The target is a bifunctional nuclease family protein from Propionibacteriaceae, or possibly one domain of it. The binding site spans helices, loops and neighboring strands, and offers exposed backbone alongside hydrophobic and charged side chains.

Target sequence: MIQLLFGDVRVTDHAVSPVLVLKELDGERQLAIWISAAAGAAILSALEPESVDYPSTHDLLVEALASQGALIERLNITSAADGIFHAELSINGMTVTCRASDGVALALRCGAPMFVADEVMADAGVTQAQLAAGDEWPESTADEVEQFRAFLANVNADDFDERS

The binder is a 122-residue nanobody (VHH), numbered sequentially along its chain.

Starting design: QVQLQESGGGLVQAGGSLRLSCAASGTSSRFYLMGWYRQAPGKEREFVATITIKGYGRYADSVKGRFTISRDNAKNTVYLQMNSLKPEDTAVYYCAVWDVNNASANGDADYWGQGTQVTVSS

Structure prediction before any mutation:
């Protein structure tokens, strides 16, 4: 198993789903995992203080586990096929299957270490030089992602027009 | 430029309590992780506890149930409440912080305090 750190969530204005970037702790390789806009928002939210209104679902899940004495010990990305990354959480010595994006959102909230199988990194890993050479990789900041999230919230308010 | 100011160390009898604090100043950076490491003479520095920006704490096995970590995000300050202290807890305690904007691949803390001495007499 190779230890990973959070790298980024990259978002563009137009055609491309967000990409979760995870970096090798003691190396130059990265994983790029295509995720939904909602998953990207949940991951970025893990890097912000708790909301004063309500905890998110991921925040609530960590709190519920903690209330029962349960500890998320680690996230493992165990296999990848056809662009789908399979993951599992270790919780009090037990294994729980999850989406990679949910695993990352939870691990970041509680400071759990993240890992990937050697063969997954060997097959799907890329270096930063390889990403730069590709030039197809959009780059965005956390501020741009936050503005995108706020935009989506306001679209729902505009959709409540009565036709009757 | 972040500066870390630790306080609360000292001499205490076994079974006693101390509360350490560490305030980060010099920038308005948000810190993803804040925590405490310790180093006894002749030993390697070891993990004690960390707490995420969301307030979730993790502890070394040797301190679970006795130490409680907390943080005040508005003050960029982390606290370590140390109860039921043992002579084995004697060490220099170092504050460590990780900036949310630093996605360093090596995982080392971005900033370290100068340390505060905790001495537990038997």
């Amino acid at each position: 198993m190779i230890q990973l750190l959070f790298g980024d969530v990259r978002v563009t204005d137009h055609a491309v789903s967000p990409v979760l970037v995870l970096k090798e702790l003691d190396g130059e390789r990265q994983l790029a995992i295509w995720i939904s806009a909602a998953a990207g928002a949940a991951i970025l939210s893990a890097l912000e203080p708790e909301s004063v209104d309500y905890p998110s679902t991921h925040d609530l899940l960590v709190e519920a586990l903690a209330s029962q004495g349960a500890l998320i010990e680690r996230l493992n990305i165990t296999s990848a096929a056809d662009g789908i990354f399979h993951a599992e959480l270790s919780i009090n010595g037990m294994t729980v299957t999850c989406r990679a994006s949910d695993g990352v959102a939870l691990a970041l909230r509680c400071g759990a270490p993240m890992f990937v199988a050697d063969e997954v990194m060997a097959d799907a890993g890329v270096t930063q030089a390889q990403l730069a050479a590709g030039d197809e990789w959009p780059e965005s900041t956390a501020d741009e992602v936050e503005q995108f999230r706020a935009f989506l919230a306001n679209v729902n308010a505009d959709d409540f027009d009565e036709r009757s | 430029q972040v500066q870390l100011q630790e306080s609360g160390g000292g001499l205490v009898q076994a079974g006693g309590s101390l509360r350490l604090s560490c305030a980060a100043s010099g920038t308005s950076s948000r810190f993803y992780l804040m925590g405490w490491y310790r180093q006894a003479p002749g030993k390697e520095r070891e993990f004690v506890a960390t707490i995420t920006i969301k307030g979730y704490g993790r502890y070394a096995d040797s301190v679970k149930g006795r130490f409680t970590i907390s943080r005040d995000n508005a003050k960029n300050t982390v606290y370590l409440q140390m109860n039921s202290l043992k002579p084995e807890d004697t060490a220099v305690y170092y504050c460590a912080v990780w900036d949310v904007n630093n996605a360093s691949a090596n995982g080392d803390a971005d900033y370290w305090g100068q340390g505060t001495q905790v001495t537990v007499s038997s």

All structures and binding outcomes here are computed predictions, with no experimental measurement behind them.

In the starting design, Tyr32 of CDR1 rests against the target's Leu47 and Leu108. CDR2 supplies the remaining close contacts through Thr52, Ile53, Lys54, Tyr56 and Arg58, which meet the target around Ser45 to Pro49, Asp59, Val62, Ile72 and Arg109 to Ala112. Every change below is made in the nanobody, and each mutant is built on and compared with the best design so far.

## Mutant 1

Changing serine 104 to glycine in CDR3 leaves predicted binding essentially unchanged. The serine only grazes the target's Leu5, and the glycine makes similarly faint contacts with the target's Gln3 to Phe6, Leu108 and Met114. The hydroxyl appears to contribute little, and the starting design is retained.

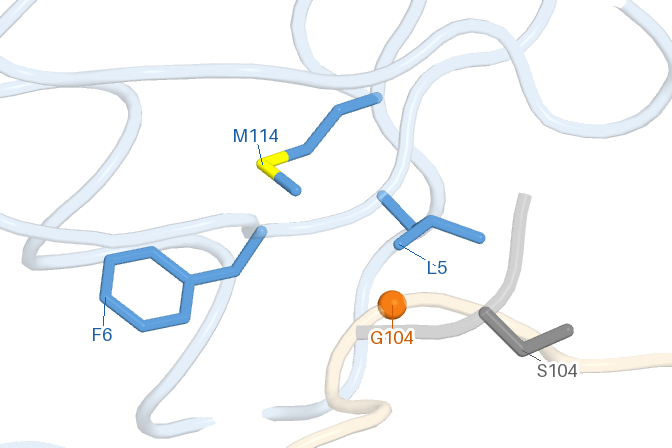
Serine 104 to glycine near target Leu5, Phe6 and Met114, with the old side chain in gray, the new in orange and target residues in blue. Only one of the repeated predictions is pictured each time, with dashes for its possible hydrogen bonds; the discussion ignores those that don't recur across predictions.

## Mutant 2

Together, tyrosine 32 to asparagine, tyrosine 56 to methionine and arginine 58 to glycine give a large predicted loss. Originally, Tyr32 hydrogen-bonds to the backbone of target Leu108, Tyr56 covers target Val62 and Cys110, and Arg58 bonds to the backbone of target Ile72 and Cys110. The mutant cannot be placed reliably on the target. Removing so much at once plausibly undermines the interface, but no single change can be blamed.

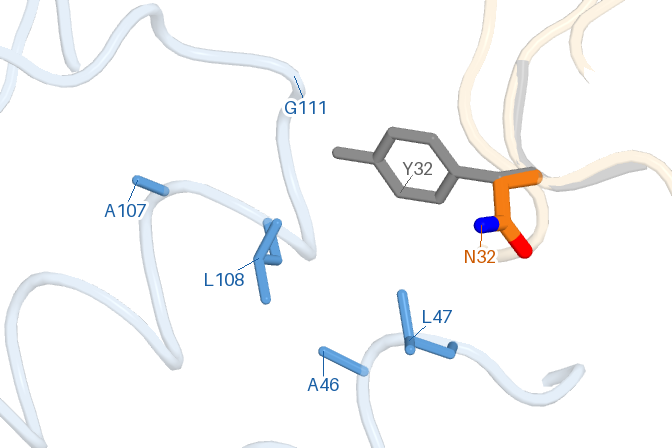
Tyrosine 32 to asparagine, overlaid on the earlier pose near target Leu47 and Leu108.

## Mutant 3

With threonine 52 changed to isoleucine in CDR2, the nanobody is predicted to bind much more weakly. Thr52 sits against the target's Arg109 and Cys110 and hydrogen-bonds to the Arg109 backbone, whereas the mutant finds no dependable binding mode. Isoleucine keeps the branching but lacks the hydroxyl and is larger, suggesting that this spot needs a small polar side chain.

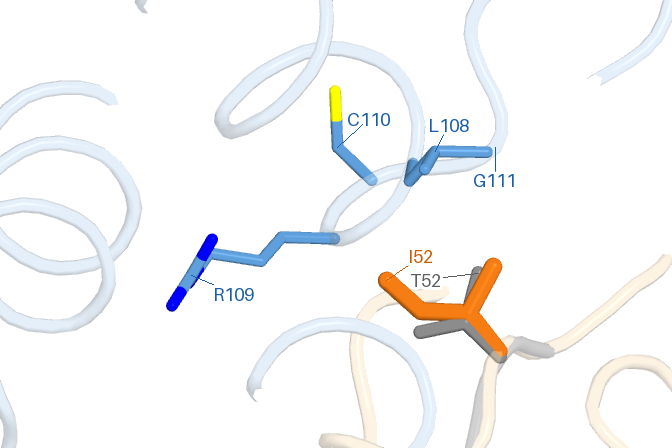
Threonine 52 to isoleucine, overlaid on the earlier pose near target Arg109 and Cys110.

## Mutant 4

The combination of threonine 52 to glutamine, lysine 54 to valine and alanine 105 to leucine scores far below the starting design. No convincing complex emerges. Glutamine is polar but may be too long for the place of Thr52. Valine cannot reproduce the salt bridge from Lys54 to target Asp59, or its side-chain hydrogen bonding to the backbone of target Ser45 and Glu48. Ala105 has only faint contacts to lose, although this mutant cannot separate the effects.

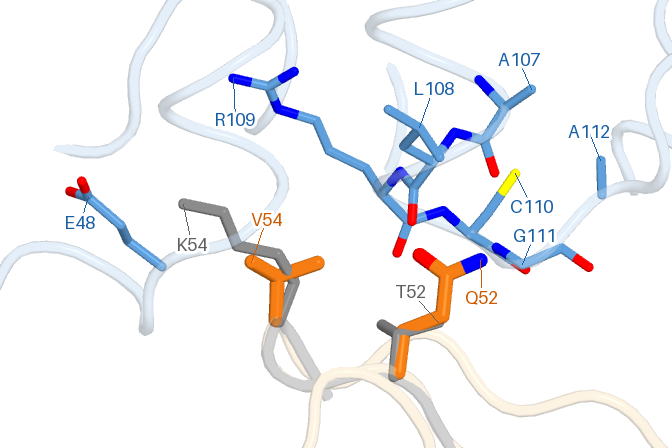
Lysine 54 to valine and threonine 52 to glutamine, overlaid on the earlier pose near target Glu48, Arg109 and Cys110.

## Mutant 5

On its own, alanine 105 to leucine in CDR3 gives a predicted gain. The alanine brushes the target's Glu24, Leu25 and Gly27, while the leucine settles against its Phe6 and Leu47. The nanobody's Asn106 also begins to contact target Leu5 and bond to the Phe6 backbone. Covering a hydrophobic patch probably helps seat the loop, and the result points to the CDR2 changes as the problem in mutant 4. This becomes the best design so far.

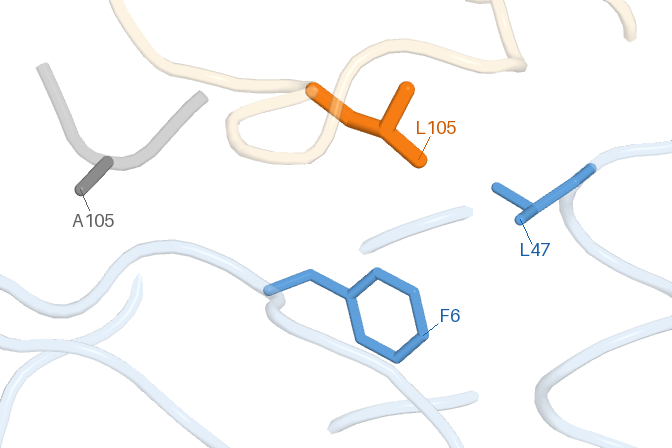
Alanine 105 to leucine beside target Phe6 and Leu47, with the old binder overlaid on the new pose.

## Mutant 6

Valine 100 to proline in CDR3 results in a predicted loss. The valine lightly touches the target's Leu47, and the proline has no consistent contact. So faint an interaction hardly explains the outcome, and proline may instead restrict the shape of the loop.

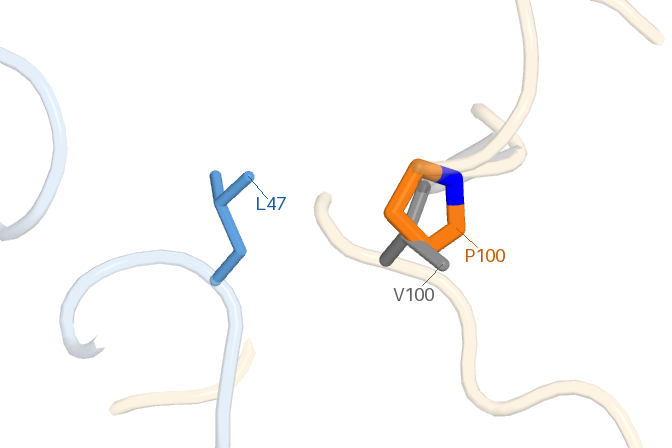
Valine 100 to proline near target Leu47.

## Mutant 7

After tyrosine 56 is changed to valine in CDR2, the nanobody is predicted to bind more tightly. The tyrosine lies across the target's Val62, Leu71 and Cys110, and valine keeps only the Cys110 contact. The nanobody's Arg58, however, recovers its hydrogen bond to the backbone of that cysteine. A compact hydrophobic side chain may let CDR2 sit better despite covering less surface. Val56 joins Leu105 in the best design so far.

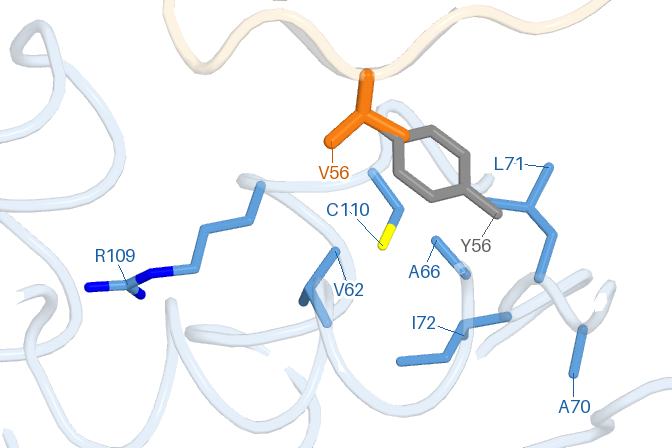
Tyrosine 56 to valine near target Val62, Leu71 and Cys110.

## Mutant 8

Arginine 30 to threonine in CDR1 scores about level with the best design so far. The arginine skims the target's Leu47 to Pro49, and threonine makes no lasting contact. The bond from the nanobody's Arg58 to target Cys110 also disappears without evident cost, so it is unlikely to explain the previous gain alone. The change is not kept.

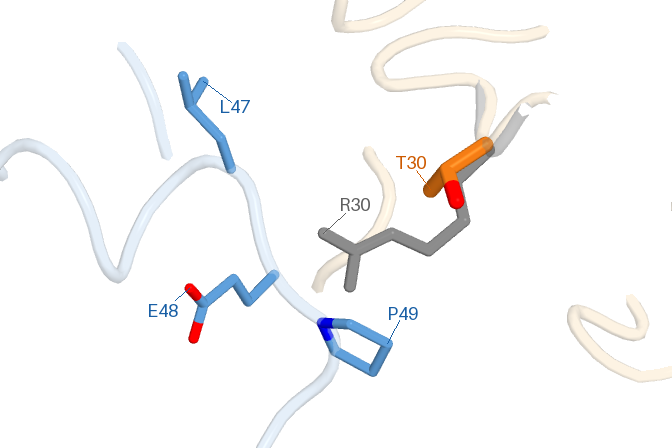
Arginine 30 to threonine near target Leu47, Glu48 and Pro49.

## Mutant 9

Changing isoleucine 53 to valine, lysine 54 to histidine and alanine 103 to threonine produces a large predicted loss. Val53 still meets the target's Glu48 and Pro49 but no longer reaches Leu47. His54 bonds to the backbone of target Ser45, Ala46 and Glu48, yet lacks the salt bridge to Asp59. Position 103 stays marginal, and the nanobody's Arg58 and Asn106 shift or lose contacts. The missing charge pair is a plausible cause, since histidine is shorter and mostly neutral, but it is not tested alone.

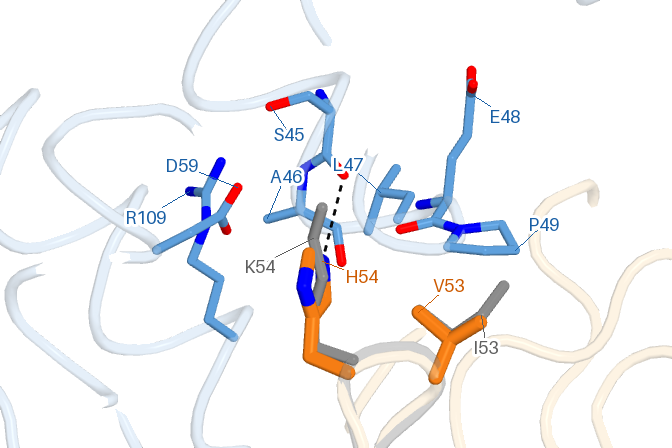
Lysine 54 to histidine and isoleucine 53 to valine near target Ser45 to Pro49 and Asp59.

## Mutant 10

Aspartate 99 to arginine, alanine 103 to tryptophan and serine 104 to alanine, all in CDR3, together score above the best design so far. The pose shifts. Trp103 hydrogen-bonds to the backbone of target Gly111, and Ala104 fits against target Gln3 and Leu25, where their predecessors make only glancing contacts. Neither residue at position 99 touches the target consistently.

The nanobody's Val100 now meets target Phe6, and its Asn101 bonds to the backbone of Phe6 and Gly7, while Lys54 and Arg58 give up some contacts. A better-seated CDR3 may account for the predicted gain, though credit cannot be divided here. All three changes are carried forward.

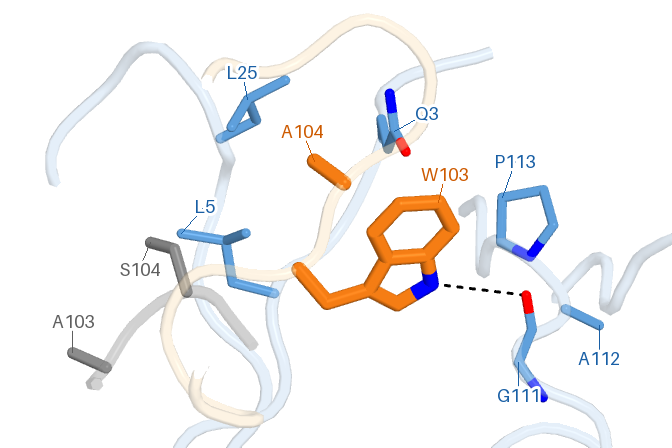
Alanine 103 to tryptophan and serine 104 to alanine near target Gln3, Leu25 and Gly111, with the old binder overlaid on the new pose.

## Mutant 11

The isoleucine 53 to lysine mutant is predicted to bind more weakly. Ile53 in CDR2 lies along the target's Leu47, Glu48 and Pro49. Lysine keeps the leucine and proline contacts but loses the glutamate, forming no salt bridge despite their opposite charges. This surface seems to prefer a branched hydrophobic partner.

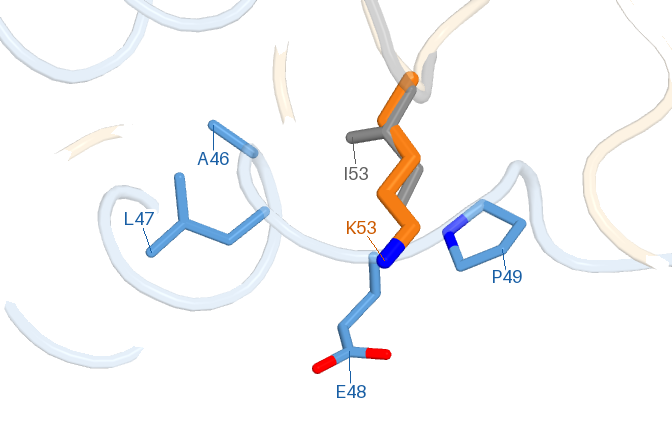
Isoleucine 53 to lysine near target Leu47, Glu48 and Pro49.

## Mutant 12

Arginine 30 to glycine makes no appreciable difference to predicted binding. Only a passing contact with the target's Pro49 is lost. As with threonine, the result suggests that this CDR1 side chain is dispensable, and the best design so far stands.

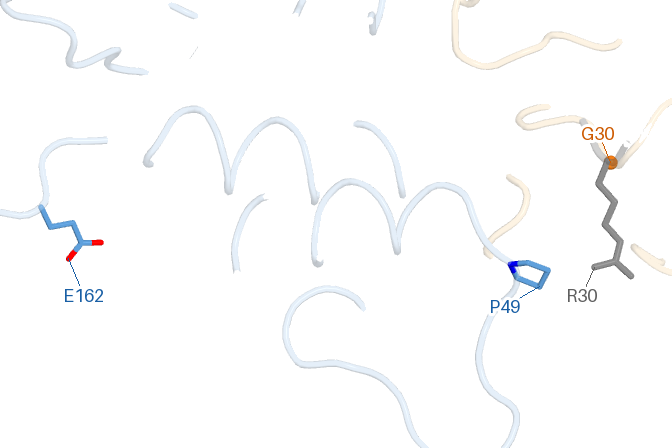
Arginine 30 to glycine near target Pro49 and Glu162.

## Mutant 13

Serine 29 to asparagine, arginine 30 to serine and tyrosine 32 to serine, all in CDR1, score far below the best design so far. Positions 29 and 30 have little or no target contact before or after. Ser32 still touches target Leu47 but loses the tyrosine's packing and hydrogen bond at Leu108. CDR3 contacts rearrange too, with the nanobody's Asn101 moving from target Phe6 and Gly7 to Leu108. Given the tolerance at position 30, loss of the tyrosine is the likeliest cause, although it is not isolated.

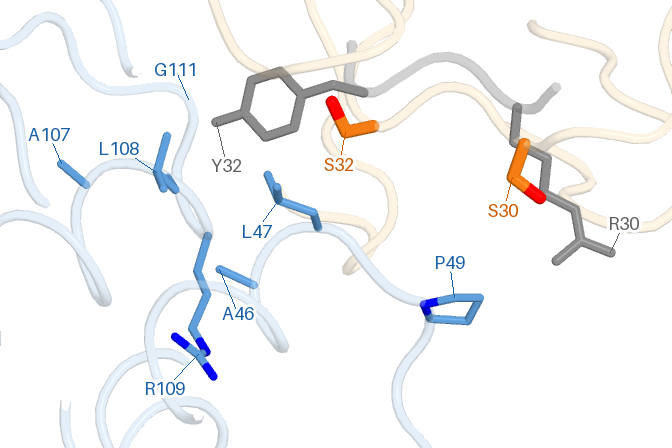
Tyrosine 32 to serine and arginine 30 to serine near target Leu47, Pro49 and Leu108.

## Mutant 14

A large predicted loss follows from lysine 54 to leucine in CDR2. The lysine pairs with the target's Asp59 and bonds to the backbone of Ser45 and Glu48, while the mutant has no reliable placement. Leucine can offer packing but neither charge nor a side-chain hydrogen bond. Those interactions evidently outweigh any repulsion between the lysine and the nearby target Arg109.

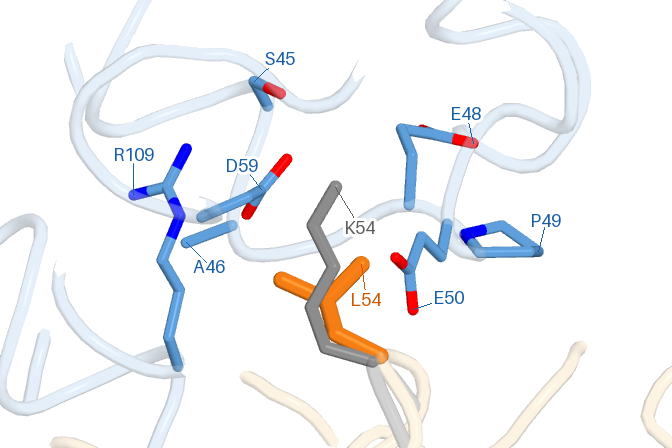
Lysine 54 to leucine, overlaid on the earlier pose near target Ser45, Glu48, Asp59 and Arg109.

## Mutant 15

With tryptophan 103 changed to leucine in CDR3, the nanobody is predicted to bind far more weakly. The hydrogen bond to the backbone of target Gly111 disappears, and the leucine instead bonds through its own backbone to target Gln3. The nanobody's Val100 and Asn101 also lose their hold on target Phe6 and Gly7. Tryptophan, with its broad ring and hydrogen-bond donor, probably positions the whole loop.

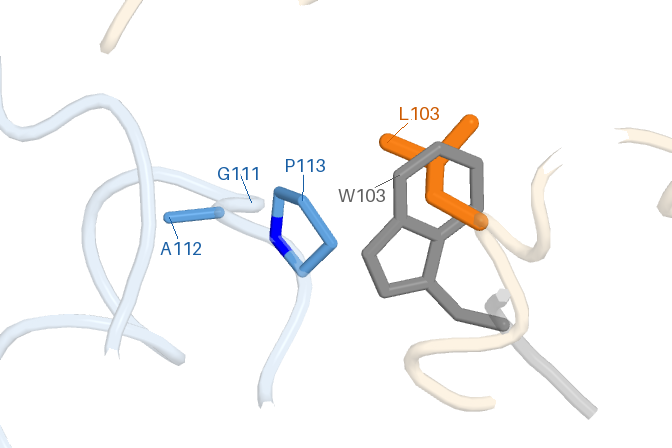
Tryptophan 103 to leucine near target Gly111, Ala112 and Pro113.

## Mutant 16

Lysine 54 to aspartate scores far below the best design so far. No credible complex is obtained. A negative charge might complement the target's Arg109, but it would also face Asp59 and could not donate hydrogen bonds to the backbone of Ser45 and Glu48. Every replacement tried here is consistent with a need for a long, positively charged side chain.

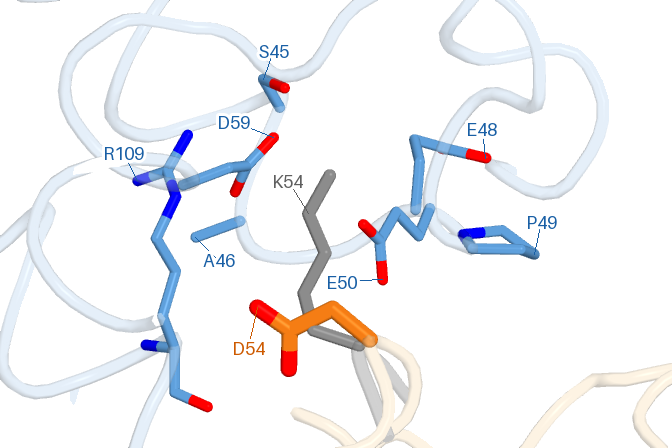
Lysine 54 to aspartate, overlaid on the earlier pose near target Glu48, Asp59 and Arg109.

## Mutant 17

Predicted binding holds about steady when asparagine 101 in CDR3 is changed to serine. The asparagine bonds to the backbone of target Phe6 and Gly7, whereas serine merely grazes Leu5 and Phe6. These bonds appear expendable, so their loss alone probably does not explain mutants 13 and 15. Asn101 is retained.

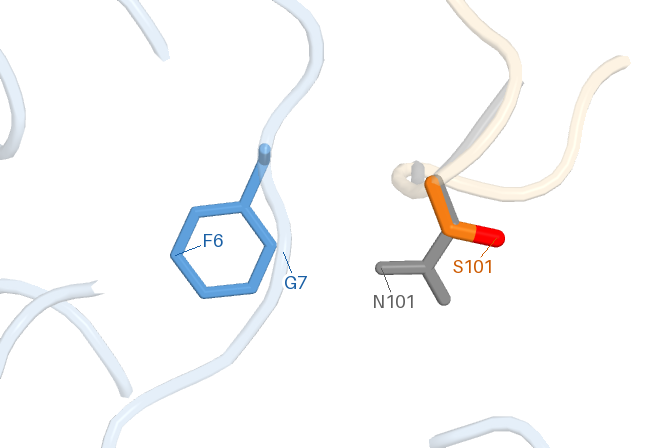
Asparagine 101 to serine near target Phe6 and Gly7.

## Mutant 18

Alanine 104 to valine in CDR3 brings a predicted loss. Alanine fits against the target's Gln3 and Leu25, but valine touches only Leu25, and the backbone of the nanobody's Leu105 loses its hydrogen bond to Gln3. The added bulk may push the loop away from this strand.

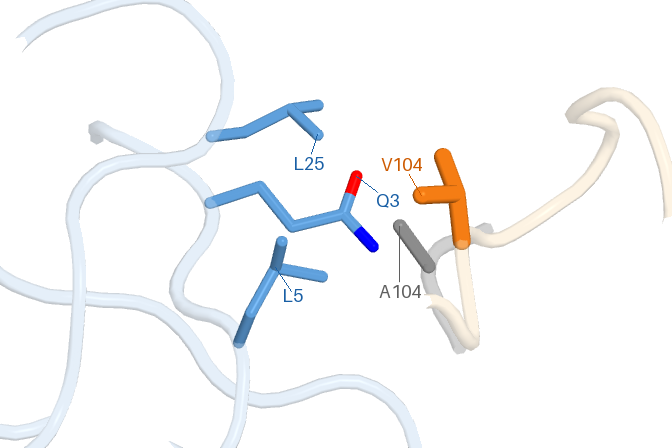
Alanine 104 to valine near target Gln3, Leu5 and Leu25.

## Final design

The best design overall is mutant 10, which is predicted to bind far more tightly than the starting design and has a confidently modelled interface. It carries tyrosine 56 to valine, aspartate 99 to arginine, alanine 103 to tryptophan, serine 104 to alanine and alanine 105 to leucine.

Final sequence: QVQLQESGGGLVQAGGSLRLSCAASGTSSRFYLMGWYRQAPGKEREFVATITIKGVGRYADSVKGRFTISRDNAKNTVYLQMNSLKPEDTAVYYCAVWRVNNWALNGDADYWGQGTQVTVSS

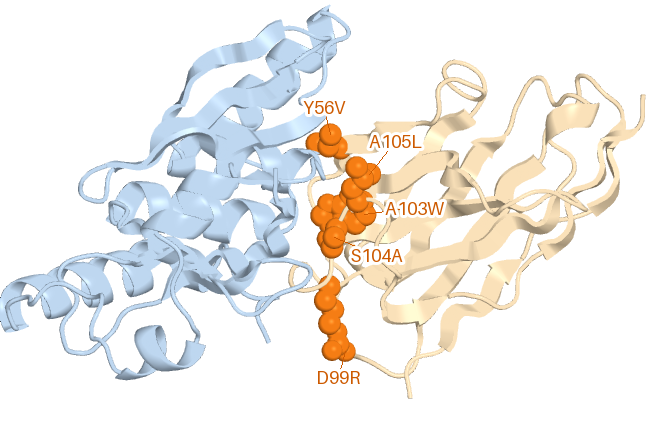
The final complex, with the target in pale blue, the binder in pale orange and side chains that differ from the start as orange spheres.

The predictions favor a binder that hydrogen-bonds to this target's exposed backbone and packs against the hydrophobic residues beside it. In CDR2, that means a small polar threonine at 52 against target Arg109, a hydrophobic isoleucine at 53 along target Leu47 to Pro49, lysine at 54 paired with target Asp59, and a compact valine at 56 against target Cys110. Tyr32 and Arg58 also bond to the target backbone, though neither is changed alone.

In CDR3, the predictions favor tryptophan at 103 reaching target Gly111, a small residue at 104 beside target Gln3 and Leu25, and leucine at 105, which in the final pose rests on target Pro113. Positions 30 and 101 tolerate the substitutions tried. The changes predicted to be best avoided are replacing Lys54 or Trp103, enlarging position 52 or 104, putting lysine at 53 and introducing proline at 100.